Designing a minibinder against a CREG-like beta-barrel domain-containing protein from Rhodopirellula

Target sequence: MSTSEPSTADIVSGLMNQCTVGSLATQMADSDASPRPYVSLVTVARVGETSMAMLLSGLAKHTQNLAKCPAVSLLLCEETSPDSDPMAAPRATLMGQIVRLPHEDDMNVRDAFLQKHPNSRMVAGFGDFFFHVMHIEECHVIAGFGRIETLSSSCLRV

Starting binder sequence: QDAIFNELVKDLREELFALAGGSDPATVEALFREIVPSLREERERLEAELEAAGNATDEALRRKLVEYIRRILRLIFQ

Structure prediction before any mutation:
Amino acid sequence: MSTSEPSTADIVSGLMNQCTVGSLATQMADSDASPRPYVSLVTVARVGETSMAMLLSGLAKHTQNLAKCPAVSLLLCEETSPDSDPMAAPRATLMGQIVRLPHEDDMNVRDAFLQKHPNSRMVAGFGDFFFHVMHIEECHVIAGFGRIETLSSSCLRV
Amino acid sequence: QDAIFNELVKDLREELFALAGGSDPATVEALFREIVPSLREERERLEAELEAAGNATDEALRRKLVEYIRRILRLIFQ
Repeated sequence: MSTSEPSTADIVSGLMNQCTVGSLATQMADSDASPRPYVSLVTVARVGETSMAMLLSGLAKHTQNLAKCPAVSLLLCEETSPDSDPMAAPRATLMGQIVRLPHEDDMNVRDAFLQKHPNSRMVAGFGDFFFHVMHIEECHVIAGFGRIETLSSSCLRV
Repeated sequence: QDAIFNELVKDLREELFALAGGSDPATVEALFREIVPSLREERERLEAELEAAGNATDEALRRKLVEYIRRILRLIFQ
């Protein structure tokens, strides 16, 4: 029994599977007294049911930010053509915590990420690059046509 | 060949340090030293590829190495 329209959880899963990039929000690390948001573009790959992987250089500002404050958000948007209304496209804000994987513990994430992003192989062997995994706690989904919903990560499990 | 490579390595170092302004210089230098062997391997691959295709000019090699460098910098600083 399938419907003609996917559920909001299905839309989020679709975005997680299909998006190659996302917009990562981190808290600027340059002041403990004045939190400021920072947004950057990152390449992403889904790992498991409720996590997103990224390969980040220690020189990037977002990497310095998340090392101090691991609470992050990740915006995933459906890619649109120049002829379409981008505000009609489905998108999801994923919220959760990000952790850096030690090089000795990254094999499964490394393999999944590089299958999706073979061009990242050119930097994946550099010691300054670490795989990071965002563990999703909550999603805010805008699916178009007035469908707006907040989901816990348990909705992404099979 | 070596003159082009050495020029691009110098340019890469200058750009990497400029983009990483404020970062620990030792960290930036360590990453630069990892990139240089990668760039050398890519030059060798590109030289063979261009020669096989009949396009082994200095201009073609420079363009492809610049493209490779730009891809690395984009992955670092996203």

All structures and binding outcomes here are computed predictions, and none was tested by experiment.

1. The first variant changed binder leucine 31 to glutamate, glutamate 34 to alanine and serine 38 to arginine. The predicted effect on affinity was strongly detrimental, so the starting design remained the reference. No reliable complex emerged. All three original residues, on helix 2, had packed against target Phe126. Leu31 had also touched target Leu59 and Asp128, so glutamate there may have put a negative charge between hydrophobic side chains and another acid.

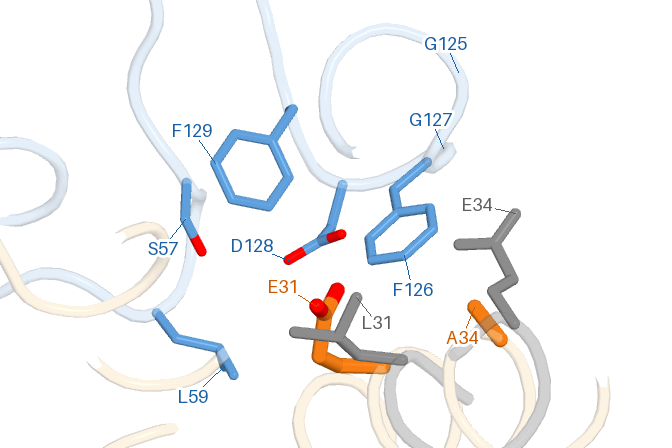
Binder positions 31 (leucine to glutamate) and 34 (glutamate to alanine) near target Leu59, Phe126 and Asp128, with old side chains gray, new ones orange and target residues blue. Each close-up shows one of several predicted models, with close polar atoms joined by dashes; the text counts only contacts that most of the models share.

2. Threonine 27 to arginine, glutamate 47 to lysine and isoleucine 76 to threonine appeared, in the model, to leave the binder better at binding. Thr27 had only grazed the target, whereas the longer Arg27 packed on target Leu59 and hydrogen-bonded to the backbone of target Gly58. Thr76, on helix 3, kept isoleucine's contacts with target Ser57, Leu59 and Phe129. Position 47 made no lasting contact, and binder Leu31 lost Leu59. Arginine's reach plausibly helped, though its effect was not isolated. This variant became the reference.

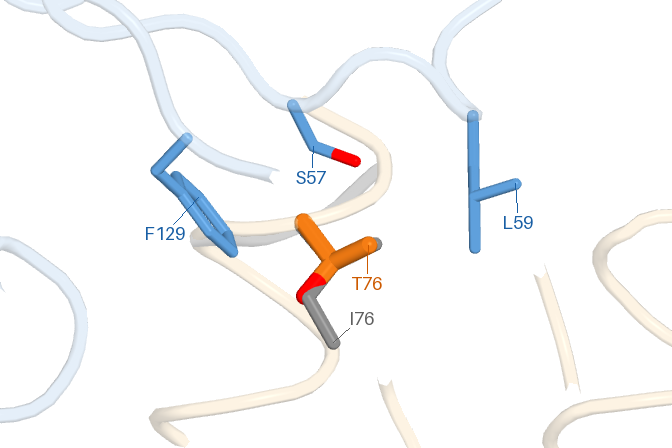
Binder isoleucine 76 to threonine, beside target Ser57, Leu59 and Phe129.

3. Next to the reference, the variant with arginine 27 to tyrosine, isoleucine 35 to proline, isoleucine 72 to phenylalanine and phenylalanine 77 to lysine was predicted to bind far worse. It could not be placed with confidence. Proline may have distorted helix 2 where Ile35 met target Phe126, while lysine brought charge to where Phe77 had rested on target Leu59.

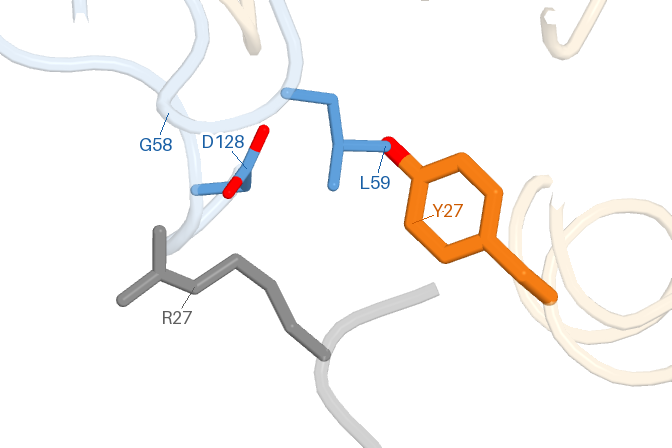
Binder arginine 27 to tyrosine, overlaid on the reference pose, near target Gly58, Leu59 and Asp128.

4. After valine 28 to isoleucine, leucine 31 to phenylalanine, glutamate 34 to proline and leucine 75 to glutamate, modelled binding deteriorated sharply. No dependable pose was found. Leu75 had packed on target Met122 and Val123, unlikely partners for a carboxylate, and proline could again have disturbed helix 2.

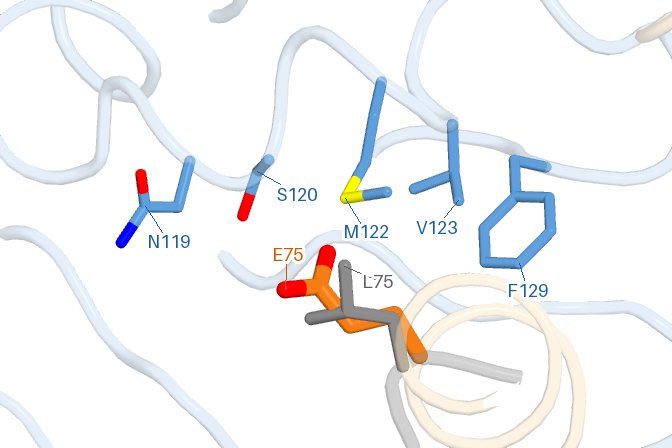
Binder leucine 75 to glutamate, overlaid on the reference pose, near target Met122 and Val123.

5. Glutamate 34 to valine, leucine 75 to phenylalanine and threonine 76 to methionine had a very harmful effect on predicted affinity. The binder's placement was uncertain. Valine lacked the polar end of Glu34, which had hydrogen-bonded to the backbone of target Gly127, and the two larger residues may have crowded the face of helix 3.

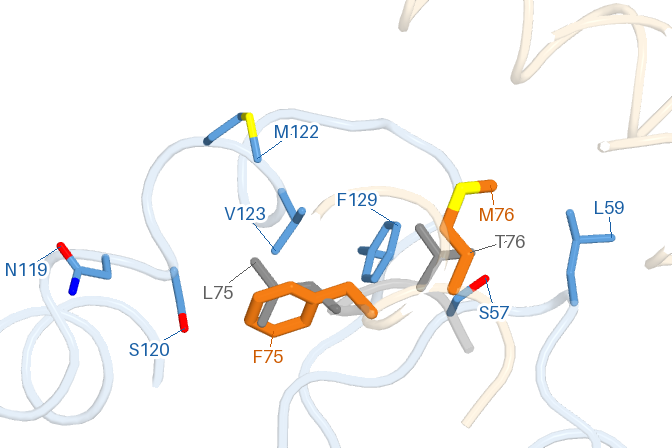
Binder leucine 75 to phenylalanine and threonine 76 to methionine, near target Leu59, Val123 and Phe129.

6. In the model, serine 23 to phenylalanine, isoleucine 72 to tryptophan and glutamine 78 to valine left the binder much worse at binding. No convincing complex formed. Ile72 had fitted against target Met122, Val123 and Phe126, where tryptophan was perhaps too bulky. The terminal Gln78 had hydrogen-bonded to the backbone of target Thr43 and Leu55, which a valine side chain could not do.

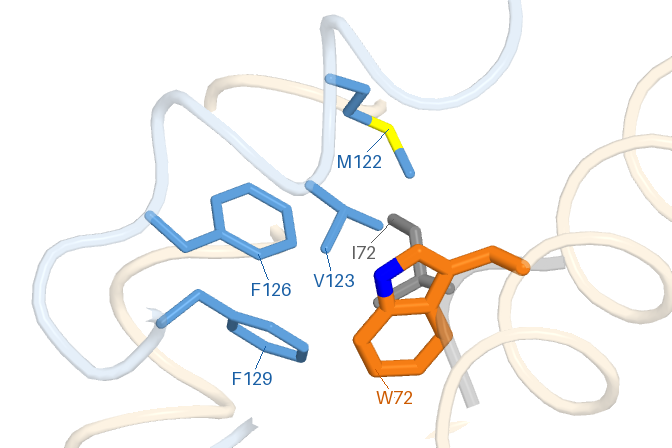
Binder isoleucine 72 to tryptophan, beside target Met122, Val123 and Phe126.

7. The variant with leucine 31 to methionine, glutamate 34 to lysine, serine 38 to valine and isoleucine 72 to serine was expected to bind far less well than the reference. Its pose was unresolved. Every replaced residue had touched target Phe126, and the small, polar Ser72 probably left hydrophobic surface uncovered.

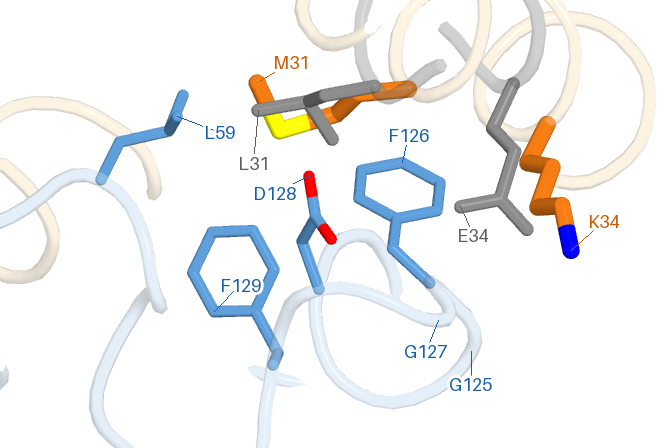
Binder leucine 31 to methionine and glutamate 34 to lysine, near target Phe126, Gly127 and Asp128.

8. Following serine 38 to arginine, tyrosine 68 to phenylalanine and phenylalanine 77 to isoleucine, computed binding declined. Arg38 added target Met122 to its Phe126 contact, Phe68 stayed on Met122, and binder Gln78 gained a hydrogen bond to target Thr43. However, Ile77 left target Leu59, and binder Arg71 and Leu75 lost Met122. The lost packing may have outweighed the gains.

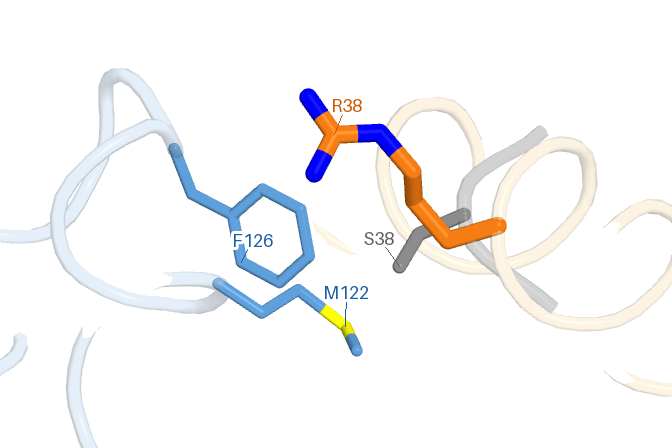
Binder serine 38 to arginine, beside target Met122 and Phe126.

9. For arginine 71 to phenylalanine, isoleucine 72 to leucine, leucine 75 to phenylalanine and glutamine 78 to isoleucine, the expected effect on affinity was severely detrimental. Phe71 reached target Asn119, Ser120 and Val123, and Phe75 reached target Leu55, Ser120 and Phe129, but both left target Met122. Leu72 kept only target Phe126, and Ile78 traded hydrogen bonds for packing on target Leu41. The new hydrophobic contacts apparently did not replace the original fit.

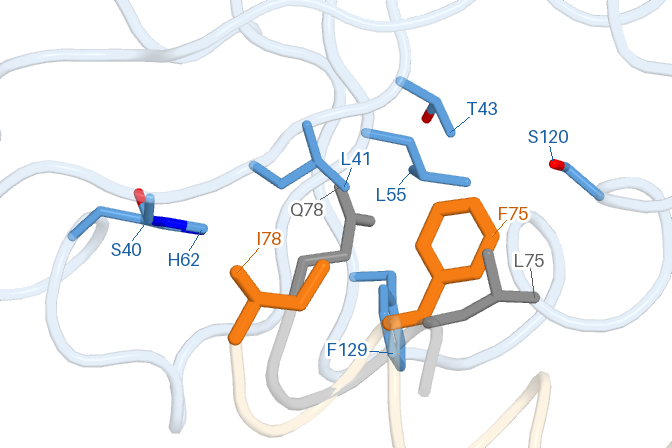
Binder leucine 75 to phenylalanine and glutamine 78 to isoleucine, near target Leu41, Leu55 and Phe129.

10. Leucine 16 to lysine, glutamate 34 to lysine, tyrosine 68 to phenylalanine and arginine 71 to lysine appeared to make the modelled binder far poorer at binding. No trustworthy pose resulted. Lysine could not accept a hydrogen bond as Glu34 presumably had from target Gly127. Leu16, on helix 1, had no steady target contact, so any harm there may have involved the binder's own fold.

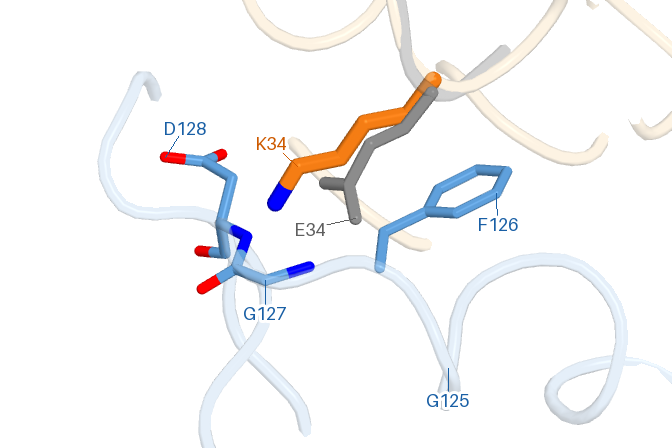
Binder glutamate 34 to lysine, overlaid on the reference pose, near target Phe126 and Gly127.

11. Against the reference, the variant with leucine 16 to tyrosine, leucine 31 to arginine and glutamine 78 to asparagine was predicted to bind much worse. Arg31 gained a salt bridge to target Asp128 and wider packing, while Asn78 shifted to target Leu41 and His62. But binder Glu34 now lay close to the like-charged Asp128, and binder Val28 lost target Leu59, possibly cancelling any benefit.

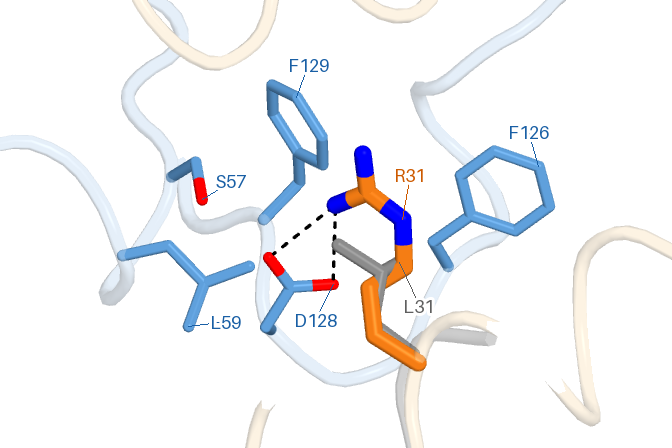
Binder leucine 31 to arginine, beside target Leu59, Phe126 and Asp128.

12. With leucine 16 to asparagine, arginine 27 to lysine, glutamate 34 to aspartate and leucine 75 to isoleucine, predicted binding weakened. Asp34 preserved glutamate's contacts, and Ile75 added target Phe129. Lys27 lost the hydrogen bond to target Gly58, and binder Leu31 replaced Val28 on target Leu59. These modest shifts did not clearly explain the decline.

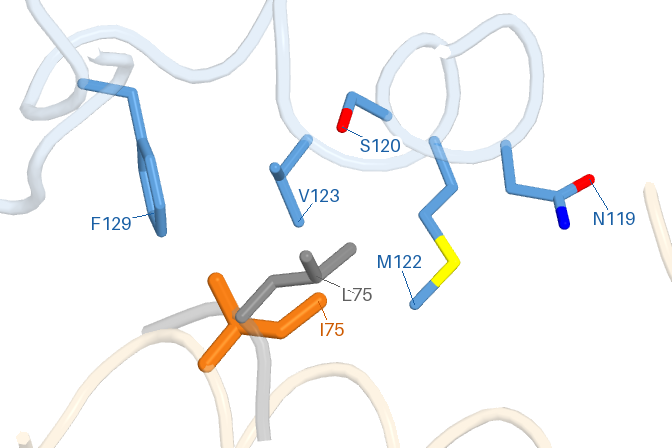
Binder leucine 75 to isoleucine, beside target Met122, Val123 and Phe129.

13. The computed effect of leucine 16 to methionine, arginine 27 to aspartate, glutamate 34 to proline and isoleucine 35 to arginine was a large loss of affinity. Arg35 kept target Phe126 and formed a salt bridge with target Asp128. Yet Asp27 and Pro34 made no steady contact, and binder Val28 and Leu31 lost their packing, suggesting that much of helix 2 had disengaged.

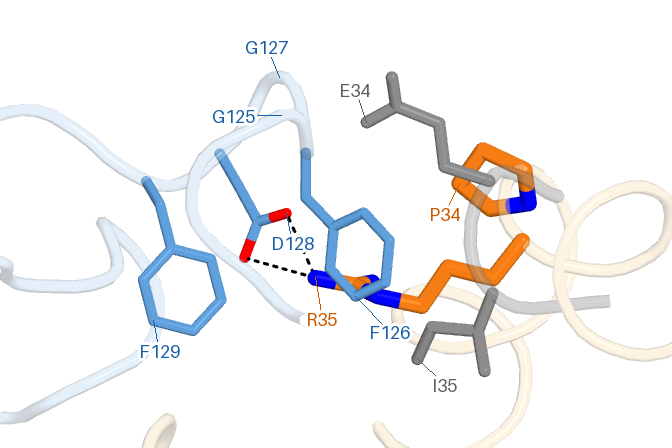
Binder isoleucine 35 to arginine and glutamate 34 to proline, near target Phe126, Gly127 and Asp128.

14. In the model, glutamate 34 to aspartate, arginine 71 to glutamine, arginine 74 to asparagine and leucine 75 to methionine made the binder better at binding. Met75 kept target Met122 and Val123 and extended to target Asn119 and Ser120, perhaps because a flexible, unbranched chain could follow that helix. Asp34 and Gln71 retained their predecessors' contacts, and position 74 stayed clear of the target. Binder Arg27 lost its hydrogen bond to target Gly58 but now formed a salt bridge with target Asp128. No single substitution could be credited, and all four entered the new reference.

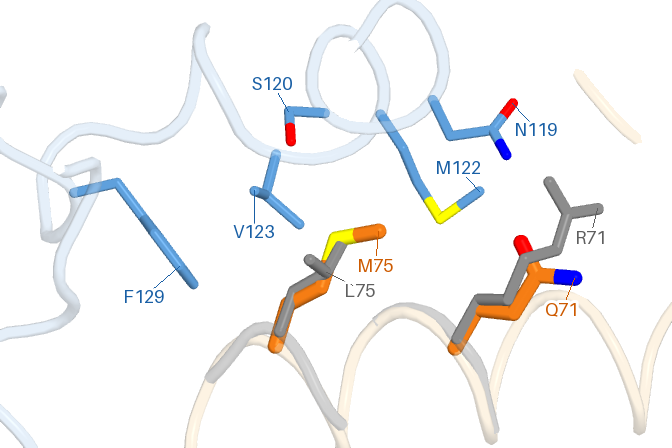
Binder leucine 75 to methionine and arginine 71 to glutamine, near target Asn119, Ser120, Met122 and Val123.

15. Beside this reference, the variant with arginine 27 to leucine, leucine 31 to tyrosine and phenylalanine 77 to histidine was expected to bind far worse. Tyr31 spread onto target Leu59, Asp128 and Phe129. However, Leu27 lost the salt bridge and all steady contact, His77 only brushed Leu59, and binder Val28 left it. Weaker coverage of Leu59 may have contributed.

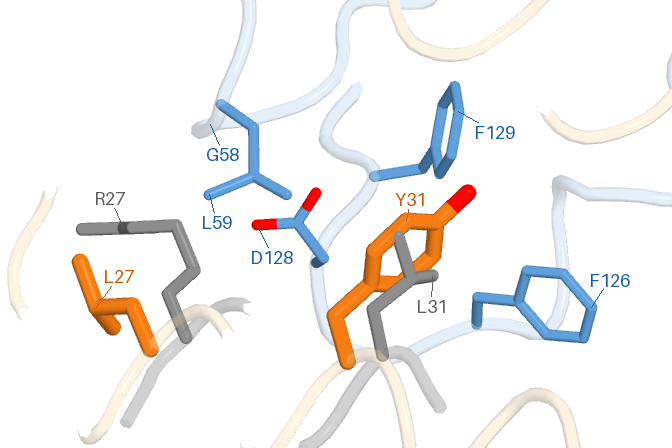
Binder leucine 31 to tyrosine and arginine 27 to leucine, near target Leu59, Phe126 and Asp128.

16. After arginine 27 to methionine, serine 38 to alanine and isoleucine 72 to glycine, modelled binding fell steeply. Met27 still packed on target Gly58 and Leu59 but could not form the salt bridge, while Ala38 kept target Phe126 and binder Val28 lost Leu59. Gly72 scarcely met the target, probably leaving a gap and loosening helix 3.

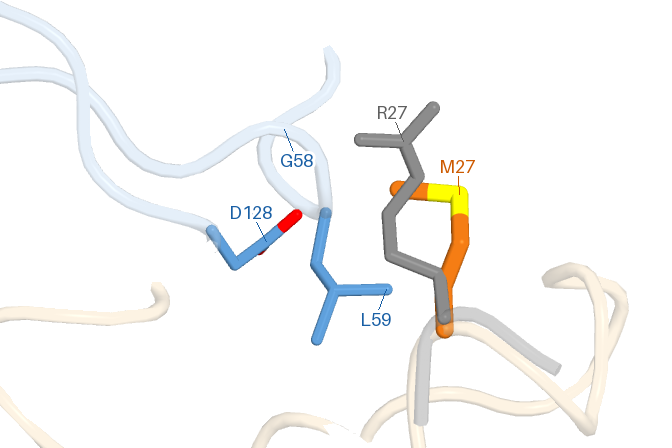
Binder arginine 27 to methionine, beside target Gly58, Leu59 and Asp128.

17. Leucine 31 to valine, isoleucine 35 to valine, isoleucine 72 to valine and phenylalanine 77 to tyrosine were together highly detrimental to predicted affinity. No credible complex was obtained. Although each substitution was conservative, three shortened side chains that had touched target Phe126, which suggested that hydrophobicity without sufficient reach was not enough.

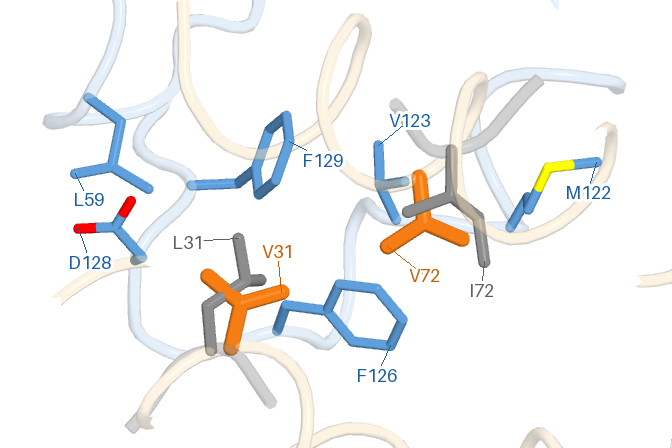
Binder isoleucine 72 to valine and leucine 31 to valine, overlaid on the reference pose, near target Met122, Val123 and Phe126.

The best design was variant 14, which also carried the substitutions of variant 2. It had a confidently modelled interface and was predicted to bind far better than the starting design.

Final binder sequence: QDAIFNELVKDLREELFALAGGSDPARVEALFRDIVPSLREERERLKAELEAAGNATDEALRRKLVEYIRQILNMTFQ

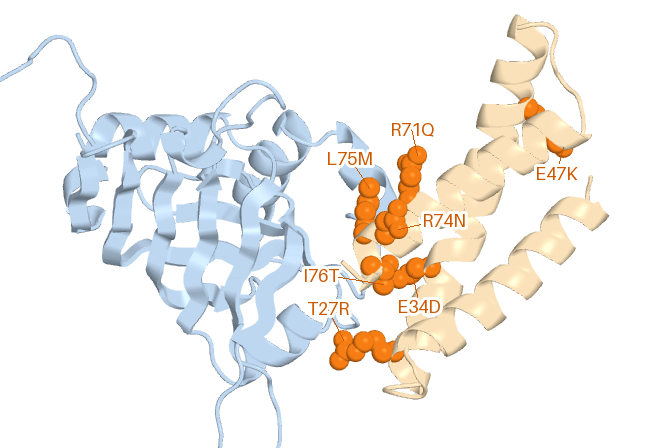
The whole final complex, with the target pale blue, the binder pale orange and side chains that differ from the start as orange spheres.

Because substitutions always came in groups, the preferences at individual positions remained inferences. The predictions favored close aliphatic packing around target Phe126 from binder Leu31, Ile35 and Ile72, with a small serine at 38. Along the target helix bearing Met122 and Val123, they favored Ile72 and a flexible Met75, flanked by Tyr68 and Gln71. Target Leu59 was best covered by binder Val28, Thr76 and the ring of Phe77. Among polar contacts, they favored arginine at 27, within reach of target Gly58 and Asp128, and an acidic residue at 34 for the backbone of target Gly127.

The predictions disfavored variants that put proline in helix 2, charge at 31, 35, 75 or 77, or aromatic rings at 31, 72 or 75, as well as those that shortened the side chains at 31, 35 and 72. New salt bridges and wider contacts did not rescue predicted binding when established packing on target Leu59, Met122 or Phe126 was given up.